Target, an acyl-CoA dehydrogenase (possibly a single domain) from a Myxococcales bacterium: MSSEHDISPLARRCERLADDLLIIASESPALDAPPQVVALYGKLREAVAERTGEAPLFAVPRFGAGGGGTYGELALFAGQLAEVSATHAPG

Starting design, an 88-residue minibinder: SKAKVQMLISLRVKLITLVGASTIGGAPEIARKAEDLLRRTQEDPNPSPQKVADGIKAIAREALRRKPRPKLRAQLNVLIAVVDHRMQ

Modelled complex:
């Protein structure tokens, strides 16, 4: 296993979630996401916030602050989260 | 009312999302239009949620006409659907 160039596993996890959610949301944007998906988004957001602080996440709300709960909304939020994570990734 | 305020907050978050997605997706003119709409909603003492929603969709549809990259295209289509659902 080569790990000498592990760049931002957190950013990759955020990107994967965003891409998966976008696939689902393209078909069912108004469908409420299951609690497990919401929790995963929340855990990843907290992990990113721990590294970046809250300032870069001003447009990546915690669930419920201004909407959220559908696949469409979570897909869009996860996309922003992935961008912030990649911008502040080490390397 | 409280419901109107919450609707406007939700729509402004969607505008900010449109700015971010358009910037990352290589559509800075679209991002500027979304920023201008956001600014106008903040300057208006009594903004109409329906007019804001219509503006978001109009900007997203213009972005779609410019044949964006596949990820931005999917994001724009999802955004339009989310706004439509919110306004029902």
């Amino acid at each position: 296993m080569s790990s000498e160039h592990d760049i931002s596993p957190l950013a990759r996890r955020c990107e994967r979630l965003a891409d998966d959610l976008l696939i689902i949301a393209s078909e069912s944007p108004a469908l409420d996401a299951p609690p497990q998906v919401v929790a995963l988004y929340g855990k990843l957001r907290e992990a990113v916030a721990e590294r970046t602080g809250e300032a870069p996440l001003f447009a990546v709300p915690r669930f419920g602050a201004g909407g959220g709960g559908t696949y469409g909304e979570l897909a869009l939020f996860a996309g922003q989260l992935a961008e912030v994570s990649a911008t502040h990734a080490p390397g | 009312s409280k419901a109107k305020v919450q609707m406007l907050i939700s729509l402004r978050v969607k505008l900010i999302t449109l700015v971010g997605a358009s910037t990352i997706g290589g559509a800075p003119e679209i991002a500027r239009k979304a920023e201008d709409l956001l600014r106008r909603t903040q300057e208006d003492p009594n903004p109409s949620p329906q007019k804001v929603a219509d503006g978001i969709k109009a900007i997203a549809r213009e972005a779609l006409r410019r044949k964006p990259r596949p990820k931005l295209r999917a994001q724009l289509n999802v955004l339009i659907a989310v706004v439509d659902h919110r306004m029902q």

The target site combines a nonpolar patch (including Leu22, Ala25, Phe58, Ala59, Pro61, Leu76 and Phe77) with the acidic residues Glu15, Asp19, Glu73 and Glu83. The starting binder meets it mainly through helices 1 and 4. No binder was made or tested; all structures and binding effects are predictions.

Each round substitutes binder residues in the reference, the best design so far, which is initially the starting design.

## Round 1: position 71

Lys71 to Arg is modeled first and appears to impair binding. The lysine, in helix 4, forms a salt bridge with target Asp19. Arginine keeps the charge, yet the variant cannot be placed reliably, suggesting that side-chain shape also matters.

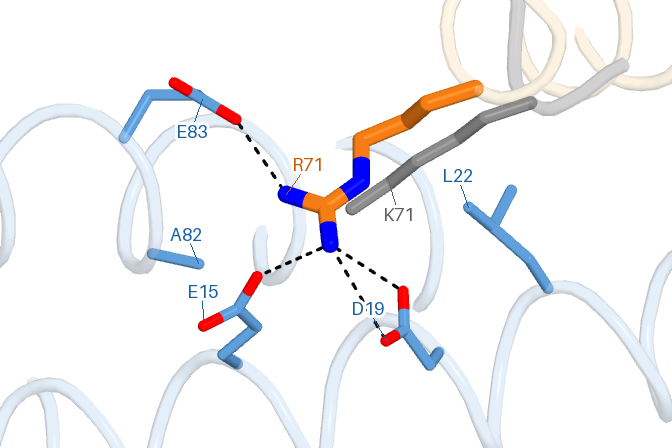
Lys71 to Arg near target Glu15, Asp19 and Leu22, with the old side chain gray, the new one orange and target residues blue. Dashes in these pictures mark polar contacts in a single prediction; the discussion ignores those that don't recur across predictions.

## Round 2: positions 14, 24 and 78

Given Lys14 to Val, Ile24 to Val and Val78 to Ile, the binder will likely bind much as before. Val14 loses the salt bridge to target Glu73, and Val24 only grazes Glu83. Ile78 keeps contact with target Ala25, Gly72 and Leu76 while adding Leu22 and Ser26. Gains and losses may cancel, and the reference stands.

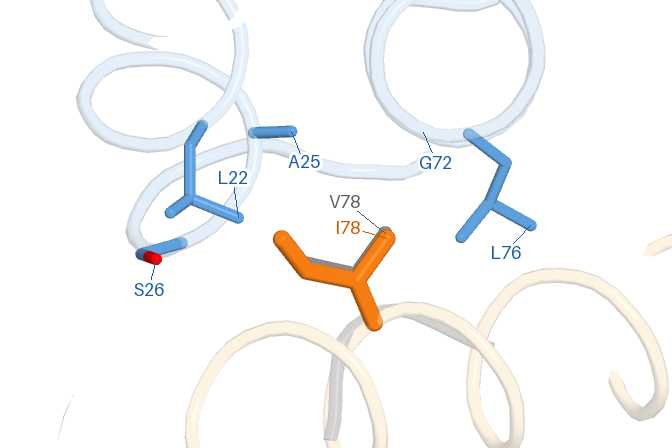
Val78 to Ile among target Leu22, Ala25, Ser26, Gly72 and Leu76.

## Round 3: position 71

The Lys71 to Glu variant looks like a step backward in predicted binding. Its pose is uncertain, but replacing the partner of target Asp19 with another acid plausibly turns attraction into repulsion.

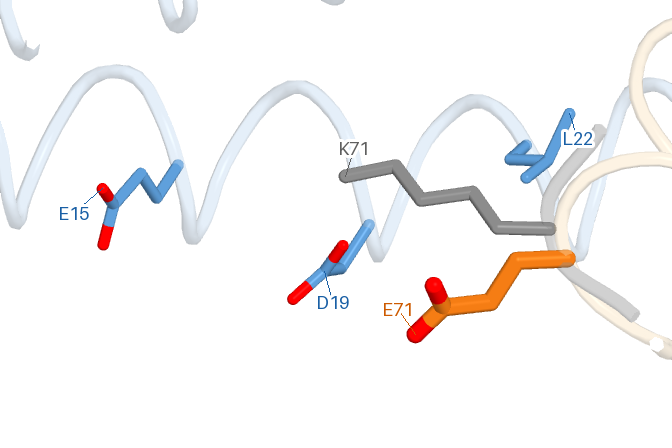
Lys71 to Glu near target Glu15, Asp19 and Leu22.

## Round 4: position 79

Versus the reference, Leu79 to Val is predicted to bind worse. The leucine, in helix 4, rests against target Leu76. No dependable pose emerges, though the shorter, β-branched valine may reach less well and suit the helix less.

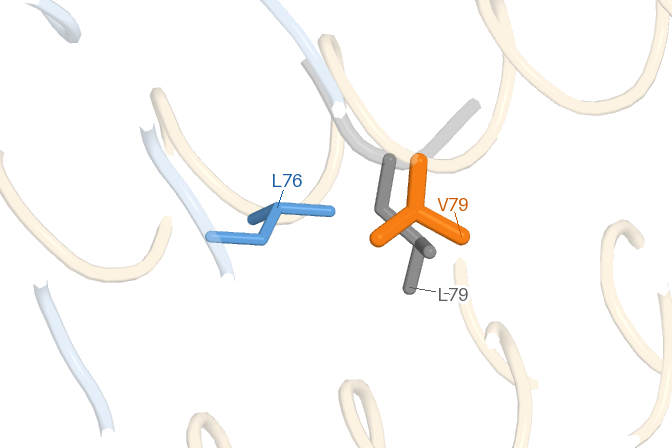
Leu79 to Val beside target Leu76.

## Round 5: position 79

For Leu79 to His, computed binding is essentially unaltered. Histidine reaches farther than valine and might still meet target Leu76, but the pose is too uncertain to tell. Leucine is kept.

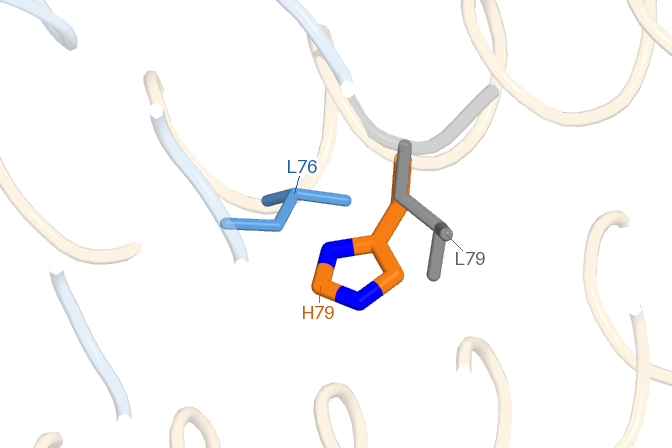
Leu79 to His beside target Leu76.

## Round 6: positions 14, 17 and 81

With Lys14 to Tyr, Thr17 to Lys and Ala81 to Pro, predicted binding gets worse. The original residues contact target Glu73, Leu76 and Pro29, respectively, and the variant has no trustworthy placement. Proline may distort helix 4, but the three effects cannot be separated.

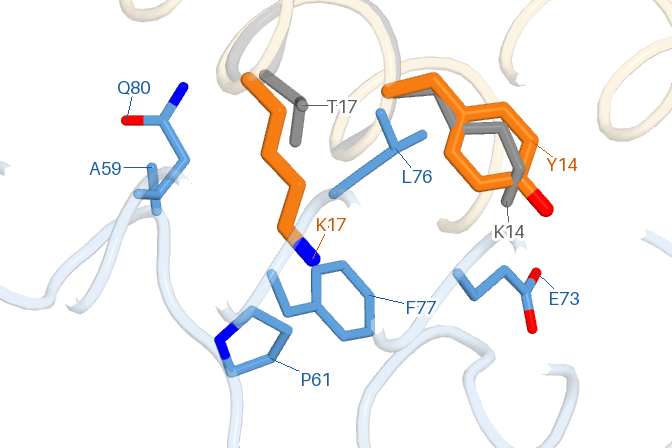
Thr17 to Lys and Lys14 to Tyr, laid onto the earlier pose, near target Glu73, Leu76, Phe77 and Gln80.

## Round 7: positions 9, 74 and 81

Ile9 to Thr, Ala74 to Leu and Ala81 to Gly together appear to impair modeled binding. Ile9 only brushes target Gly66, whereas the two alanines lie against Leu22 and Pro29. Leucine could crowd the interface and glycine could loosen helix 4, although the uncertain pose confirms neither.

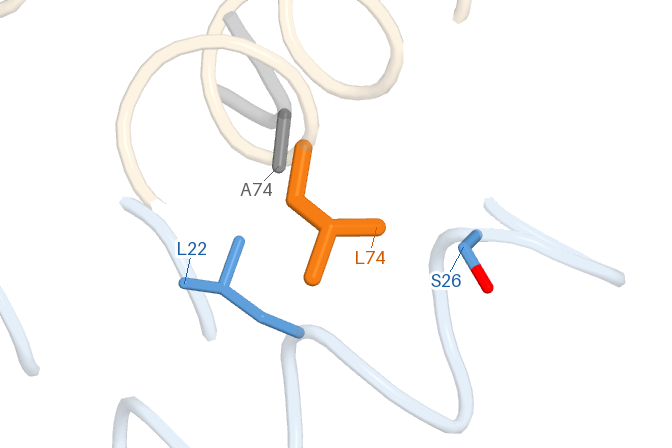
Ala74 to Leu near target Leu22 and Ser26.

## Round 8: position 74

Given Ala74 to Glu, the binder is expected to bind worse. The model cannot settle on a pose. A larger, charged side chain probably fits poorly where alanine's methyl group meets the nonpolar target Leu22.

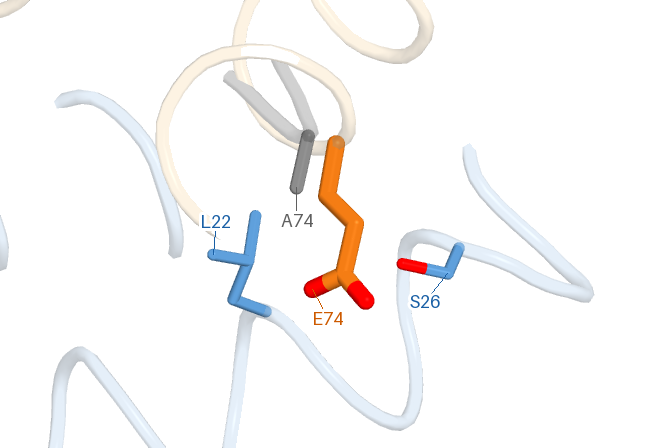
Ala74 to Glu near target Leu22 and Ser26.

## Round 9: positions 20, 48 and 50

The variant with Gly20 to Ala, Ser48 to Asp and Gln50 to Arg looks like a large improvement in predicted binding, and it becomes the reference. Gly20 scarcely touches target Gln80, and none of the new residues holds a lasting contact, so contacts do not explain the gain. Alanine may stabilize helix 1, or the new charges the start of helix 3, but no substitution is isolated.

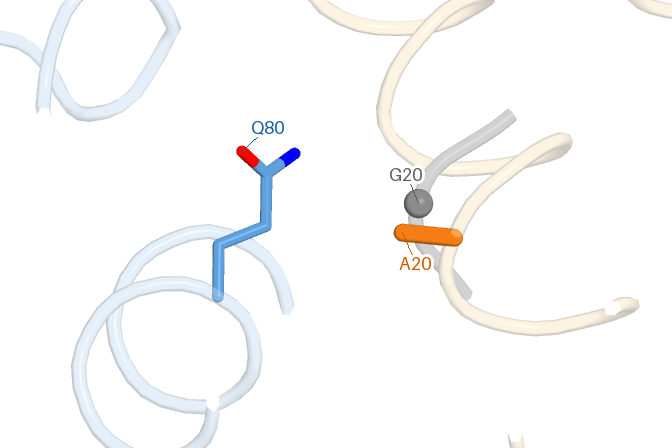
Gly20 to Ala near target Gln80.

## Round 10: positions 16, 74 and 79

Versus the new reference, the combination of Ile16 to Ala, Ala74 to Pro and Leu79 to His is predicted to bind far worse. No reliable pose is found. Since His79 alone was roughly neutral earlier, likelier causes are reduced packing on target Phe58 and Ala59, or a proline disrupting helix 4 beside target Leu22.

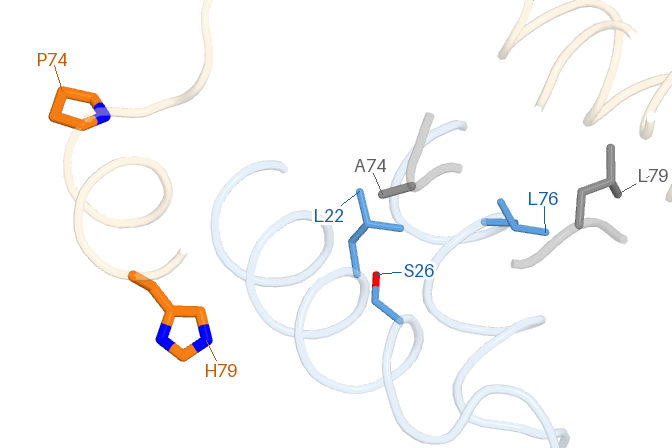
Leu79 to His and Ala74 to Pro, laid onto the earlier pose, near target Leu22, Ser26 and Leu76.

## Round 11: position 24

For Ile24 to Arg, computed binding is much tighter, and the substitution is carried forward. The isoleucine, in a loop, simply leans on target Glu83. Arginine preserves that packing and adds salt bridges to Glu15 and Glu83, which probably accounts for the gain.

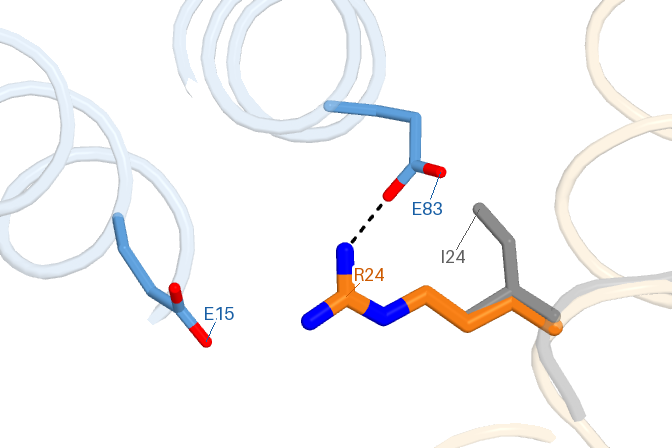
Ile24 to Arg with target Glu15 and Glu83.

## Round 12: position 24

With Arg24 to Leu, predicted binding gets far worse. Leucine still rests on target Glu83 but cannot form the salt bridges. This supports the inference that charge matters more than nonpolar bulk here, so arginine stays.

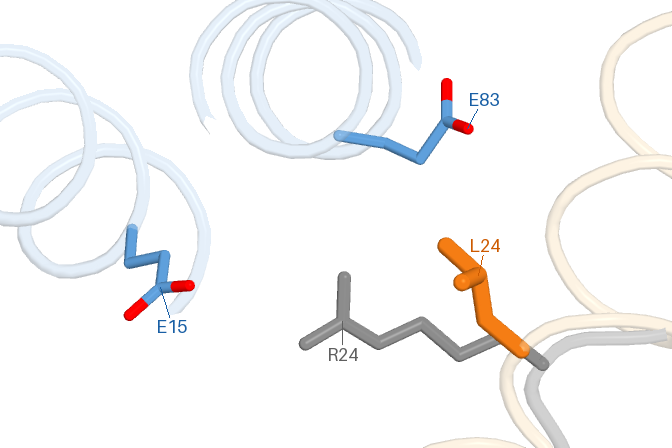
Arg24 to Leu with target Glu15 and Glu83.

## Round 13: position 16

Ile16 to Tyr appears to impair modeled binding severely. Both side chains pack from helix 1 against target Phe58 and Ala59, so the contacts leave the loss unexplained. The larger ring may simply fit this loop less well.

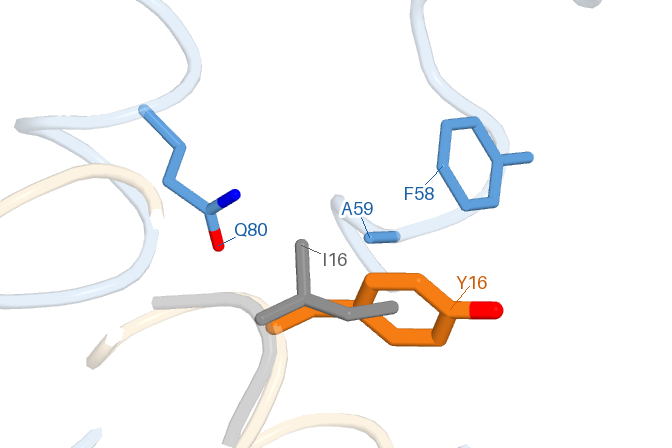
Ile16 to Tyr near target Phe58, Ala59 and Gln80.

## Round 14: position 71

Given Lys71 to Trp, the binder will likely bind far worse. Tryptophan cannot form the salt bridge to target Asp19, and the variant's placement is unreliable. Together with the arginine and glutamate results, this suggests a need for both positive charge and a slender side chain.

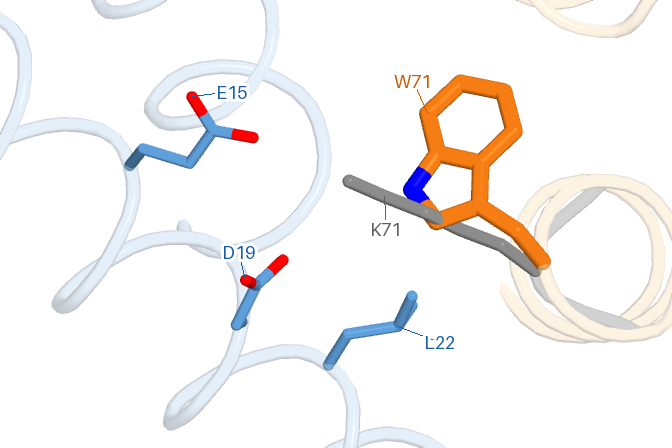
Lys71 to Trp, laid onto the earlier pose, near target Glu15, Asp19 and Leu22.

## Round 15: position 12

The Arg12 to Asp variant looks like a large improvement in predicted binding and becomes the reference. Neither residue makes steady contact with the target, but the pose shifts. Binder Met7 now packs against target Pro61 and Phe77, and binder Ser10 hydrogen-bonds to the Ala59 backbone. In exchange, binder Val13 leaves Phe77 and Lys14 leaves Glu73. The charge reversal seems to act indirectly, perhaps by reseating helix 1.

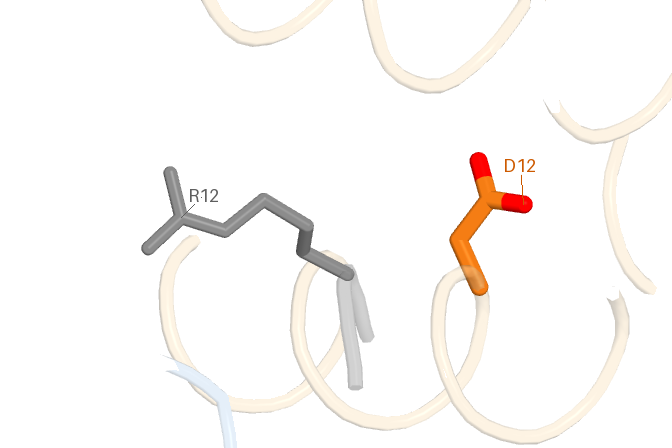
Arg12 to Asp, with the old binder laid onto the new pose and no target residue close enough to be drawn.

## Round 16: position 14

Versus this reference, Lys14 to Arg is predicted to bind far worse. The lysine hydrogen-bonds to the backbone of target Leu76 and packs against Leu76 and Gln80. Arginine instead lies on Ala59, Pro61 and Phe77, and the pose shifts, undoing the contacts that binder Met7 and Ser10 had gained. It may compete with them for the same surface. Lysine is kept.

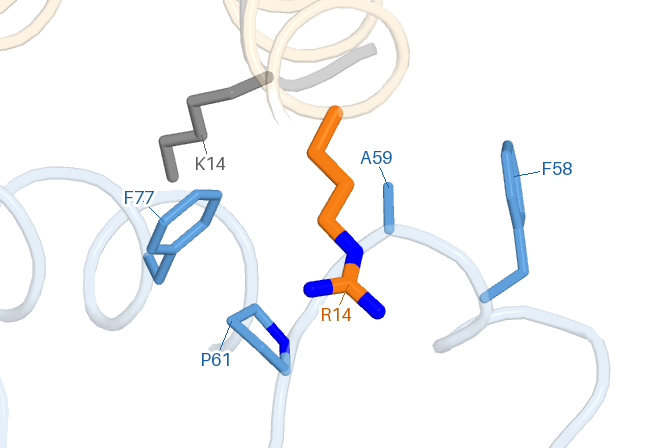
Lys14 to Arg, with the old binder laid onto the new pose, near target Phe58, Ala59, Pro61 and Phe77.

## Final design

The best design overall, from round 15: SKAKVQMLISLDVKLITLVAASTRGGAPEIARKAEDLLRRTQEDPNPDPRKVADGIKAIAREALRRKPRPKLRAQLNVLIAVVDHRMQ

It carries Arg12 to Asp, Gly20 to Ala, Ile24 to Arg, Ser48 to Asp and Gln50 to Arg. It is predicted to bind far better than the starting design, with a confidently modeled interface.

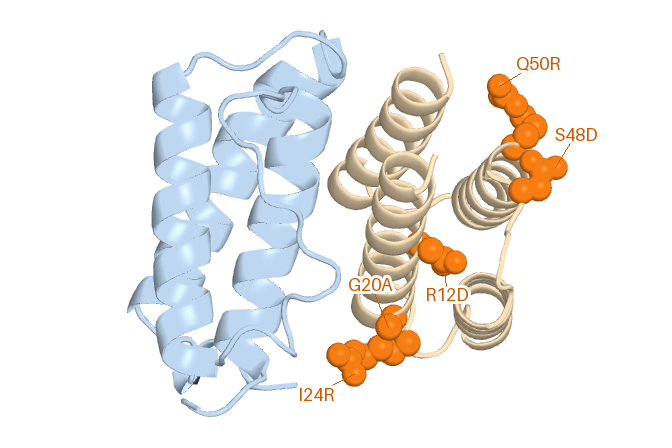
The final complex, with the target pale blue, the binder pale orange and side chains that differ from the start as orange spheres.

## What the predictions favor

The predictions favor two helices covering the target's nonpolar patch. In binder helix 1, Met7, Ser10, Leu11 and Val13 cover the surface around target Phe58, Ala59, Pro61 and Phe77. Ser10 and Lys14 hydrogen-bond to the target backbone, and Thr17 to Gln80. In helix 4, small alanines at 74 and 81 meet target Leu22 and Pro29, while the aliphatic Val78, Leu79 and Val82 gather around Leu76.

Basic residues suit the acidic rim: binder Lys71 pairs with target Glu15 and Asp19, and Arg86 with Glu73. Arginine is favored over nonpolar residues at 24, although its salt bridges are not among the final pose's contacts. Away from direct contact, Asp12 is favored, as is the combination of Ala20, Asp48 and Arg50.

The predictions advise against replacing Lys71, even with arginine, and against arginine at 14 in the final pose, tyrosine at 16, glutamate at 74 and valine at 79. Proline or glycine in helix 4 is also suspect, though each appears only alongside other substitutions.